A leucine with charged neighbours marks the helical patch where this nanobody is modelled to bind its target, a group 1 truncated hemoglobin from Actinomycetes. All structures and binding outcomes here are computed estimates, and none has been measured.

Target: MDPTLYDALGGREAIGAAVDGLYGRLLTDPETGPVFEGIDMPRLRNHMISFLAAALGSDLVYAGRDMGDAHAGLHITDRMFDRTAAHLEAVLAQLSVPEALVERVLITIAPLRAAIVHGNALV

Starting nanobody: EVQLVESGGGLVQPGGSLRLSCAASGFTFSNSPMSWVRQAPGKGLEWIGRINVDGSTDYNPSLESLVTISRDNSKNTLYLQMNSLRAEDTATYYCARNPRLSTDPSDMSFFRVWGQGTTVTVSS

Backbone model:
Amino acid sequence: MDPTLYDALGGREAIGAAVDGLYGRLLTDPETGPVFEGIDMPRLRNHMISFLAAALGSDLVYAGRDMGDAHAGLHITDRMFDRTAAHLEAVLAQLSVPEALVERVLITIAPLRAAIVHGNALV
Amino acid sequence: EVQLVESGGGLVQPGGSLRLSCAASGFTFSNSPMSWVRQAPGKGLEWIGRINVDGSTDYNPSLESLVTISRDNSKNTLYLQMNSLRAEDTATYYCARNPRLSTDPSDMSFFRVWGQGTTVTVSS
């Protein structure tokens, strides 16, 4: 059995490091930073760690509706999704994640665009 | 180590043609969208075009009739064919990796990896 992407990345500790790096970049990006104004960032961090851990498990089929519901009030655009994905790609590279694993992560999250960006487009 | 190395630049007469190459290493080339970008002396960067993983291309509309981007995944090489060259095409030409998930191929602020560039001079 092949390891999950979660296991291959180094489990909870590695996911935590990636999430910390991701939010650091998102908060300082003038196009994404305003989305997080007034947000309980420690709580969001813990939810994102749990979310990514589940999404990167090898046998999860992620329900796009649940992801869309979680983001419906944020008005996430294709550009904001692109910037978030680019920040995640950069963080994983900065953490020295092998390029093949970075690519697998990006392929895994790519389907979430439709649910996150268009929120209600799939209904 | 991820590397991009451009080659094929040089001096060419107006009206001439040139093919630039970009050798890629350290990543799965066939799974990466790739762009060509140029910078004329004293000017900003100008995006030329992108070739996607499926071989489809997007071009800067102002250059579309003058350039052709292709890739050879068996050789990990990106190509830029330029025809009918003019003095204003004098520039340093770079290849770059686009972010995998970008829907705007011309937003160069997201490009992860850049080559060192190869210089093309179009002069009589």
């Amino acid at each position: 059995m092949d390891p999950t992407l979660y296991d291959a990345l180094g489990g909870r500790e590695a996911i935590g490091a990636a999430v910390d790096g991701l939010y650091g970049r998102l908060l300082t990006d003038p196009e994404t930073g305003p989305v997080f104004e007034g947000i309980d960032m420690p709580r969001l961090r813990n939810h994102m760690i749990s979310f990514l851990a589940a999404a990167l498990g090898s046998d999860l089929v992620y329900a796009g509706r649940d992801m869309g519901d979680a983001h419906a009030g944020l008005h996430i655009t294709d550009r904001m999704f692109d910037r978030t994905a680019a920040h995640l790609e950069a963080v994983l590279a900065q953490l020295s994640v092998p390029e093949a694993l970075v690519e697998r992560v990006l392929i895994t999250i790519a389907p979430l665009r439709a649910a996150i960006v268009h929120g209600n487009a799939l209904v | 180590e991820v590397q991009l190395v451009e080659s094929g630049g040089g001096l060419v007469q107006p009206g001439g043609s040139l093919r630039l190459s970009c050798a890629a290493s350290g990543f799965t080339f066939s799974n990466s969208p790739m762009s060509w970008v140029r910078q004329a002396p004293g000017k900003g960067l100008e995006w030329i075009g992108r070739i996607n993983v499926d071989g489809s291309t997007d071009y800067n509309p102002s250059l579309e009739s003058l350039v052709t981007i292709s890739r050879d995944n068996s050789k990990n090489t990106l190509y830029l064919q330029m025809n009918s060259l003019r003095a204003e095409d004098t520039a340093t030409y770079y290849c770059a990796r686009n972010p995998r998930l970008s829907t705007d191929p011309s937003d160069m602020s997201f490009f992860r990896v850049w080559g060192q560039g190869t210089t093309v001079t179009v002069s009589s």

Numbering is sequential along each chain and follows no antibody scheme. That leucine is the target's Leu106, met at the start by Arg100 and Leu101 of the binder's CDR3 loop. Binder arginines pair with the target's Glu89, Glu99 and Glu103. Each mutant is made from the template, the best design so far.

## L101I

Does L101I, in CDR3, reduce the binder's affinity for the target? Yes, predicted affinity decreases, and leucine stays. Leu101 rests against the target's Ala85, Leu106, Ile109 and Ala110 and makes a backbone hydrogen bond to Arg113. The mutant cannot be placed reliably on the target, so its contacts offer no explanation.

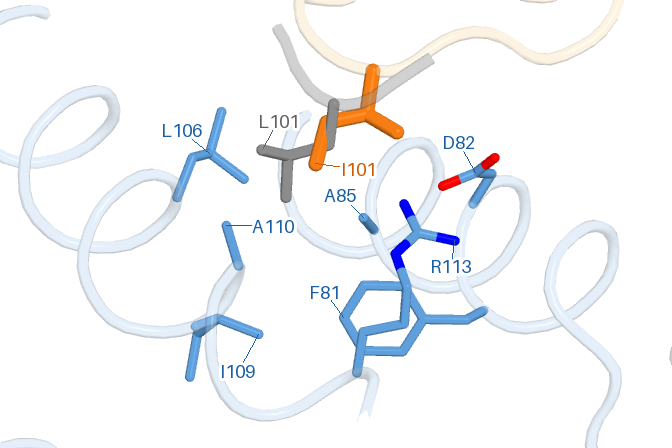
L101I, with the old side chain gray, the new one orange and target residues, including Ala85, Leu106 and Arg113, blue. These views use one predicted model apiece and draw its polar contacts as dashes; the text goes by what most predictions agree on, which may be fewer bonds.

## F110L

What would you expect from F110L, further along CDR3? Expect stronger binding, probably, and this mutant becomes the template. Leucine keeps phenylalanine's contacts with the target's Arg83 and Ala86 and adds Asp82, while the binder's Arg97 gains a salt bridge to target Glu89. A smaller, more flexible hydrophobic group may settle more easily against this helix.

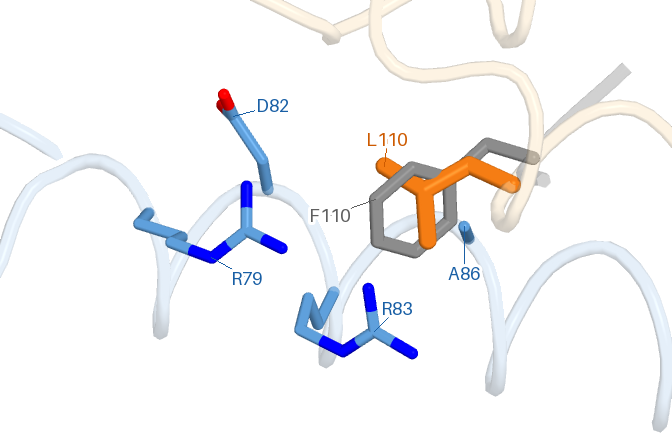
F110L beside the target's Asp82, Arg83 and Ala86.

## R100I

Good or bad for binding: R100I in CDR3? Good, by prediction, and the change is kept. In the template, Arg100 lies against only the target's Leu106. Isoleucine also touches Glu89 and Glu103 and forms a backbone hydrogen bond to Glu89. A compact hydrocarbon plausibly suits both that leucine and the carbon stems of the glutamates, although the binder's Leu101 loses target Ile109.

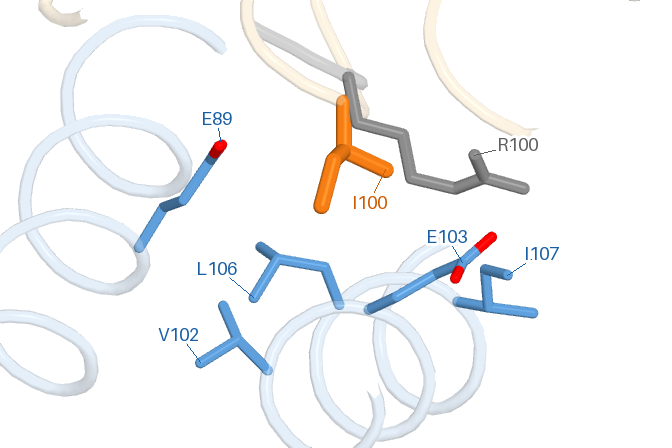
R100I among the target's Glu89, Glu103 and Leu106.

## P99V

What impact does P99V, in CDR3, have on binding strength? Predicted strength falls sharply, so proline stays. Pro99 only grazes the target's Ala86 and Glu89, whereas valine presses against both, and the binder's Arg112 loses target Ala90. Proline's ring restricts the backbone, and its effect on loop shape may matter more than closer packing.

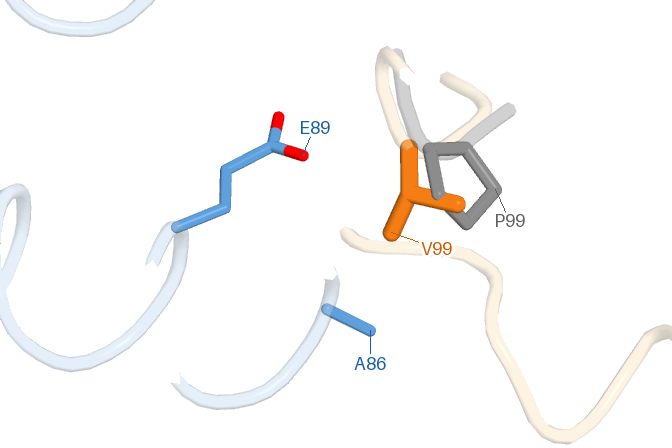
P99V next to the target's Ala86 and Glu89.

## F111I

Does F111I, in CDR3, lower affinity? No, modelled affinity increases, making this the new template. Neither side chain touches the target consistently, so the effect is probably indirect. The binder's Thr28 gains hydrogen bonds to target Glu103, and its Arg97 gains a salt bridge there. Meanwhile, binder Leu110 leaves target Asp82, and binder Arg112 loses its packing with Glu89 and its bridge to Glu99.

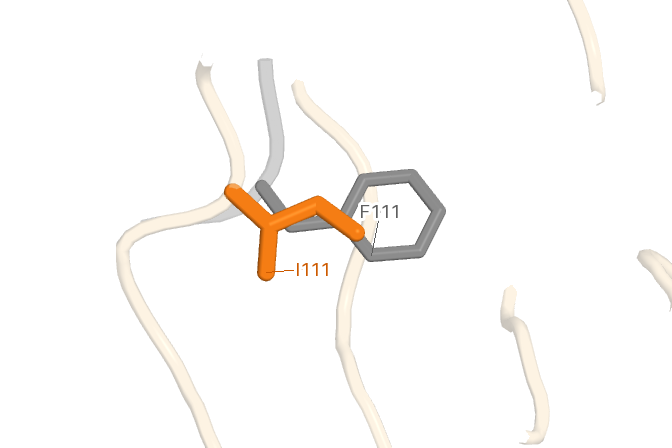
F111I, with no target residue near enough to draw.

## S102R

What should you expect if CDR3 carries S102R? Expect much weaker binding, so the template stands. Serine and arginine alike only brush the target's Asp82. Elsewhere, the binder's Asn31 gains contact with target Glu103, but Thr28 loses its backbone bond and Arg97 its salt bridge to that residue. Binder Leu101 loses its bond to target Arg113, and binder Asp107 nears the like-charged target Glu31. The bulky arginine may displace the loop.

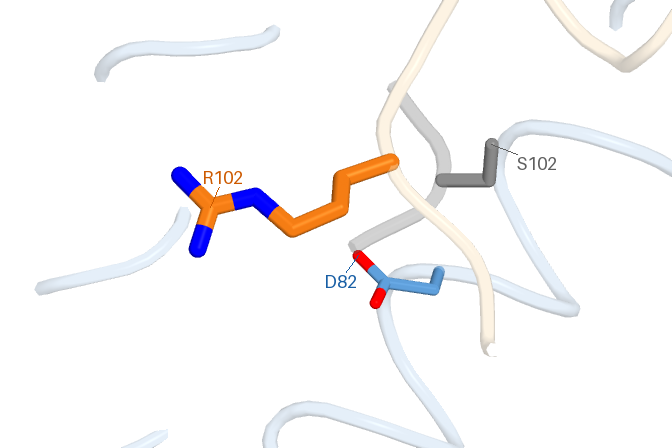
S102R near the target's Asp82.

## P99R

Is P99R, in CDR3, good or bad for binding? Very bad, as computed, and it is dropped. Arginine retains proline's contact with the target's Ala86 and adds a salt bridge to Glu89. However, the binder's Ile100 lets go of Glu89, and its Leu101 loses the backbone bond to target Arg113. Proline may be needed to position these neighbours.

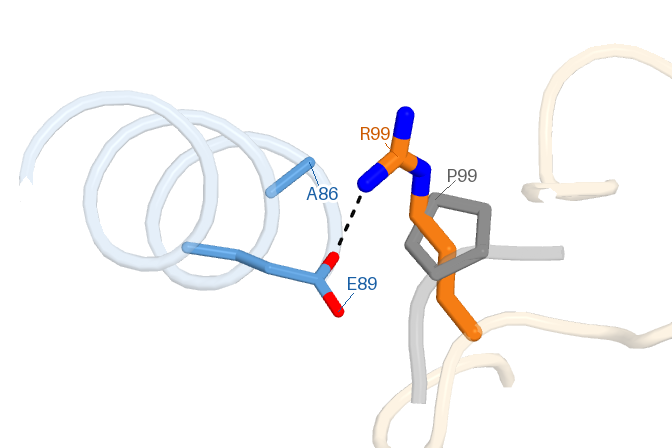
P99R beside the target's Ala86 and Glu89.

## R112Q

How does R112Q, near the end of CDR3, affect binding strength? Predicted strength decreases greatly, and arginine stays. Glutamine still touches the target's Ala90 but, being neutral, cannot keep the salt bridge to Glu89. The binder's Arg97 pairs with that glutamate instead, apparently without making up for the lost charge.

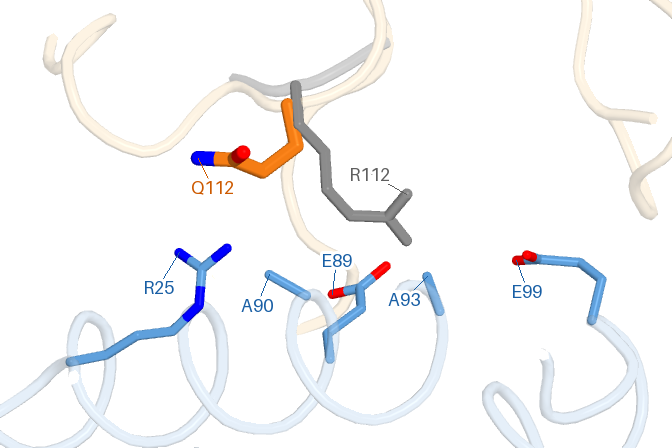
R112Q with the target's Glu89, Ala90, Ala93 and Glu99.

## T28S

Does T28S, in CDR1, reduce affinity? Yes, predicted affinity decreases, so threonine remains. Thr28 holds the target's Glu103 through both backbone and side-chain hydrogen bonds, while serine keeps only the backbone bond. Both residues have a hydroxyl, so threonine's extra methyl may help aim it at the carboxylate.

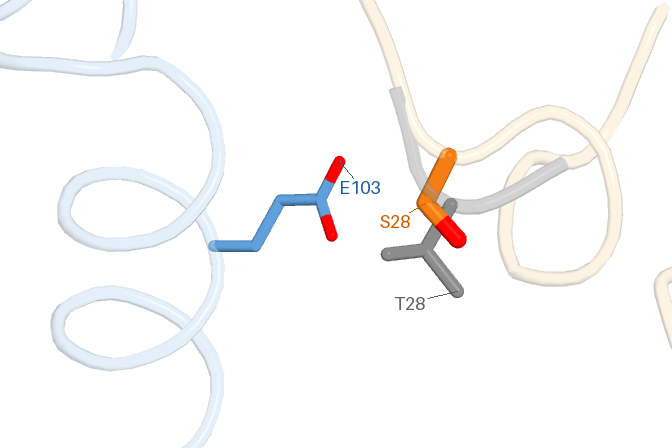
T28S beside the target's Glu103.

## F27I

What would you expect from F27I, also in CDR1? Weaker binding is expected, and the change is set aside. Phenylalanine lies against the target's Glu99, while isoleucine loses that contact and merely skims Glu103. The binder's Arg97 and Arg112 gain salt bridges, but these seem not to replace the ring's reach and broad face.

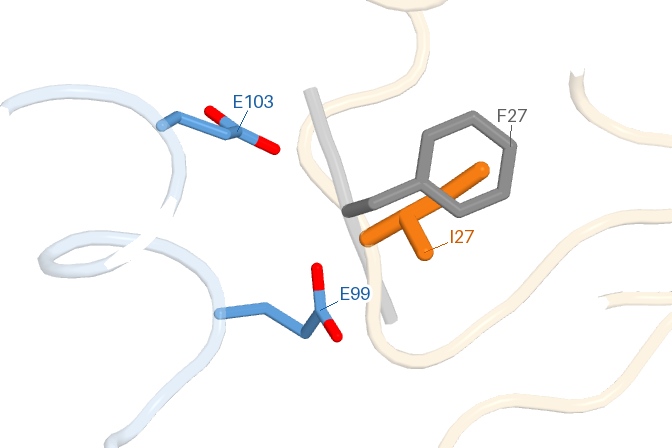
F27I near the target's Glu99 and Glu103.

## I100F

Good or bad for binding: I100F in CDR3? Bad, by prediction, so isoleucine stays. Phenylalanine preserves the backbone bond to the target's Glu89 and the contacts with Glu103 and Leu106, but trades packing against Glu89 for Ile107. This suggests that shape matters here as well as hydrophobicity.

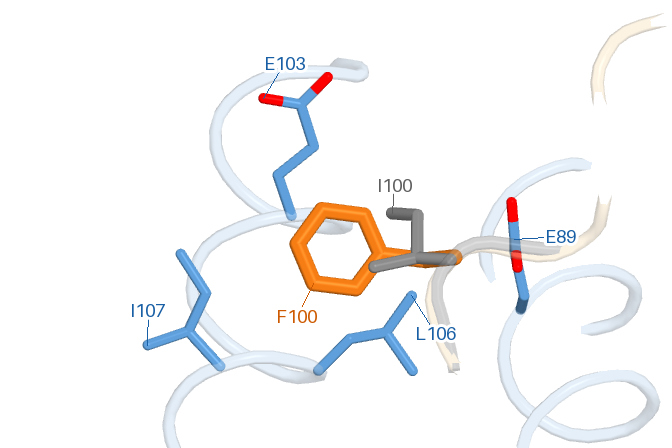
I100F among the target's Glu89, Glu103, Leu106 and Ile107.

## P99T

What does P99T, in CDR3, do to binding strength? Computed strength drops steeply, and the template keeps proline. Threonine touches the target's Glu89 as well as Ala86. Further along the loop, Asp104 and Asp107 lose salt bridges to target Arg79 and Arg83 respectively, and Leu110 leaves Ala86. Hydrophobic, charged and polar replacements all fare badly, which supports a structural role for proline.

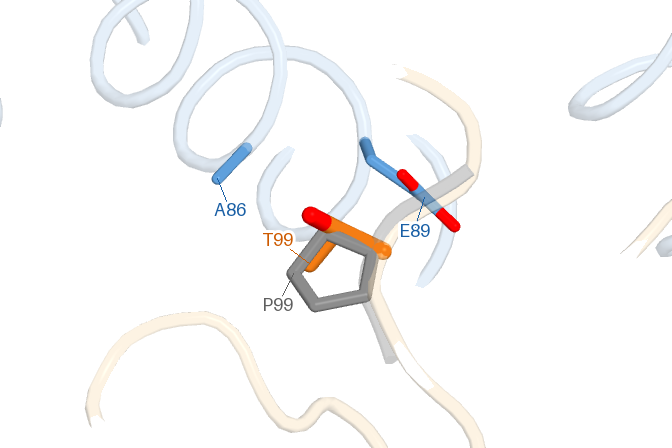
P99T next to the target's Ala86 and Glu89.

## T28Y

Does T28Y, in CDR1, cost the binder affinity? Yes, modelled affinity decreases, and the mutant is discarded. Tyrosine reaches the target's Ala100 but gives up threonine's hydrogen bonds to Glu103. The binder's Asn31 picks up that glutamate, while its Arg97 and Asp104 lose bridges to target Glu103 and Arg79 respectively. As with serine, losing a well-placed hydroxyl may be to blame.

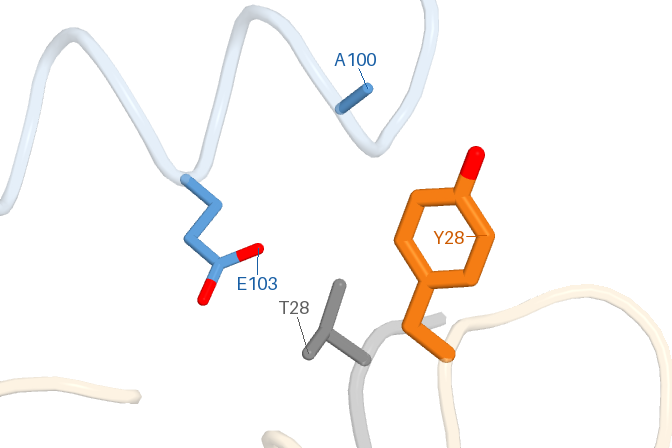
T28Y beside the target's Ala100 and Glu103.

## L101F

What would you expect with L101F in CDR3? Expect far weaker binding, so leucine remains. Phenylalanine keeps the contacts with the target's Ala85, Leu106 and Ala110 and adds Asp82, but the backbone bond to Arg113 disappears. Together with the isoleucine result, this suggests a hydrophobic patch that fits leucine's particular shape.

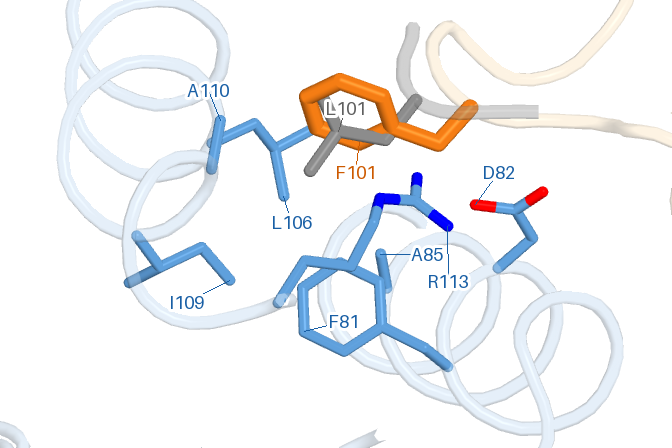
L101F among the target's Asp82, Ala85, Leu106, Ala110 and Arg113.

## S109W

Is S109W, in CDR3, good or bad for binding? It is predicted to be very bad, and serine stays. Ser109 hydrogen-bonds to the target's Arg83, whereas tryptophan abandons that bond and leans on target Asp29. A large ring seems a poor substitute for a small hydroxyl on this charged surface.

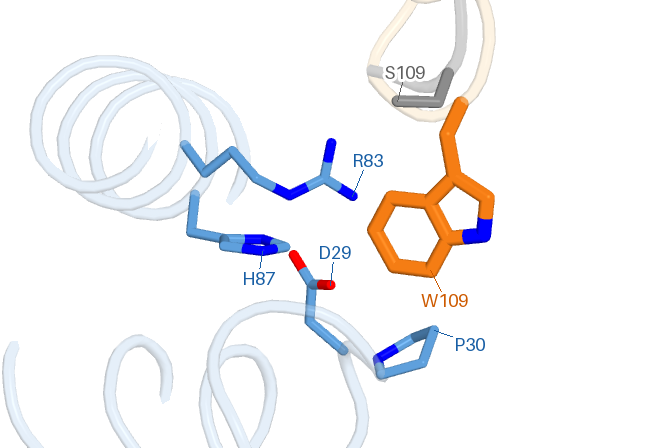
S109W with the target's Asp29, Pro30, Arg83 and His87.

## L110H

What is the impact of L110H, in CDR3? Predicted binding strength decreases, leaving the template unchanged. Histidine touches the target's Arg83 and Ala86, as leucine does, and adds a hydrogen bond to Arg83 and contact with His87. These contacts do not explain the decline, though leucine outperforms both ring-bearing residues tried here.

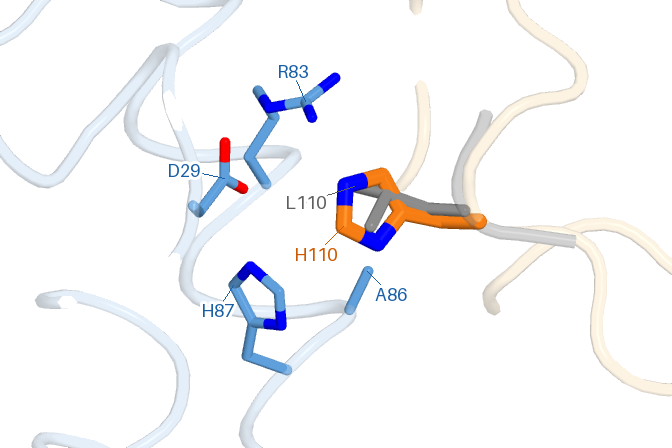
L110H beside the target's Arg83, Ala86 and His87.

## D107Q

Does D107Q, in CDR3, reduce affinity? Yes, computed affinity decreases, so aspartate is retained. Asp107 forms salt bridges with the target's Arg79 and Arg83, while glutamine manages only a hydrogen bond to Arg83. A negative charge appears to suit these arginines better than a neutral amide.

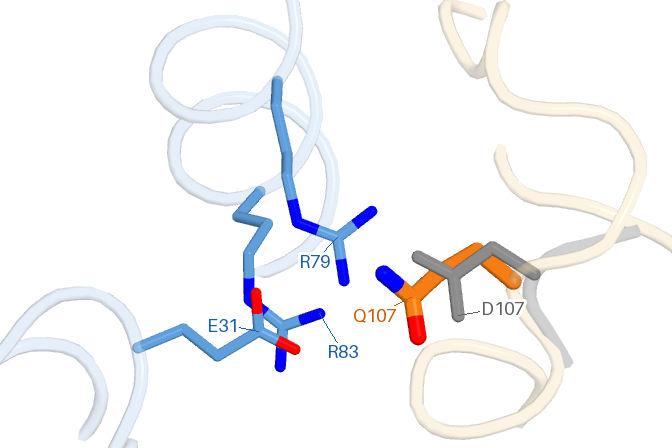
D107Q near the target's Glu31, Arg79 and Arg83.

## I100R

What would you expect if I100R restored the original CDR3 arginine? Expect weaker binding, likely, and isoleucine stays. Arginine keeps the backbone bond to the target's Glu89 and the contact with Leu106 but no longer packs against Glu89 or Glu103. The binder's Arg97 and Arg112 each lose a salt bridge, and its Thr28 a backbone bond. Nearby acids apparently do not guarantee that another positive charge helps.

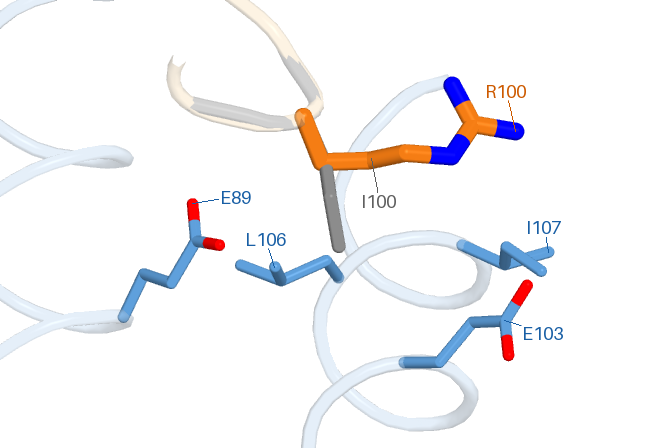
I100R among the target's Glu89, Glu103 and Leu106.

## What the target wants

The best design carries F110L, R100I and F111I. It is predicted to bind far better than the starting nanobody, with moderate confidence in the modelled interface.

Final nanobody: EVQLVESGGGLVQPGGSLRLSCAASGFTFSNSPMSWVRQAPGKGLEWIGRINVDGSTDYNPSLESLVTISRDNSKNTLYLQMNSLRAEDTATYYCARNPILSTDPSDMSLIRVWGQGTTVTVSS

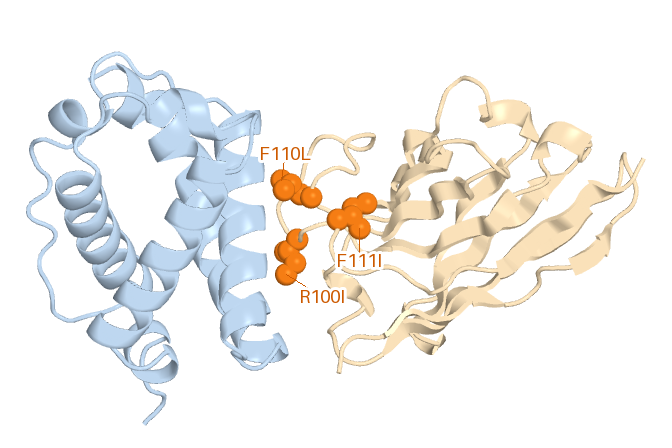
The whole final complex, with the target pale blue, the binder pale orange and the side chains from R100I, F110L and F111I as orange spheres.

The predictions favor medium-sized aliphatic side chains in CDR3: Ile100 and Leu101 around the target's Leu106, and Leu110 against its Arg83 and Ala86. They also favor Pro99 and Ile111 in the binder, probably for their influence on loop shape.

Around this core, they favor matched charges, with binder Asp107 facing target Arg79 and Arg83, and binder Arg112 facing Glu89. The binder's Thr28 and Ser109 supply small hydroxyl groups for target Glu103 and Arg83 respectively, and its Phe27 lays a ring against Glu99. Binder Arg97, Thr103 and Asp104 also make polar contacts, though no mutant tests them.

The predictions disfavor replacing the proline, neutralizing binder positions 107 or 112, putting arginine at 100 or 102, and putting aromatic rings at 28, 100, 101, 109 or 110. An added contact often fails to pay when established ones are lost nearby.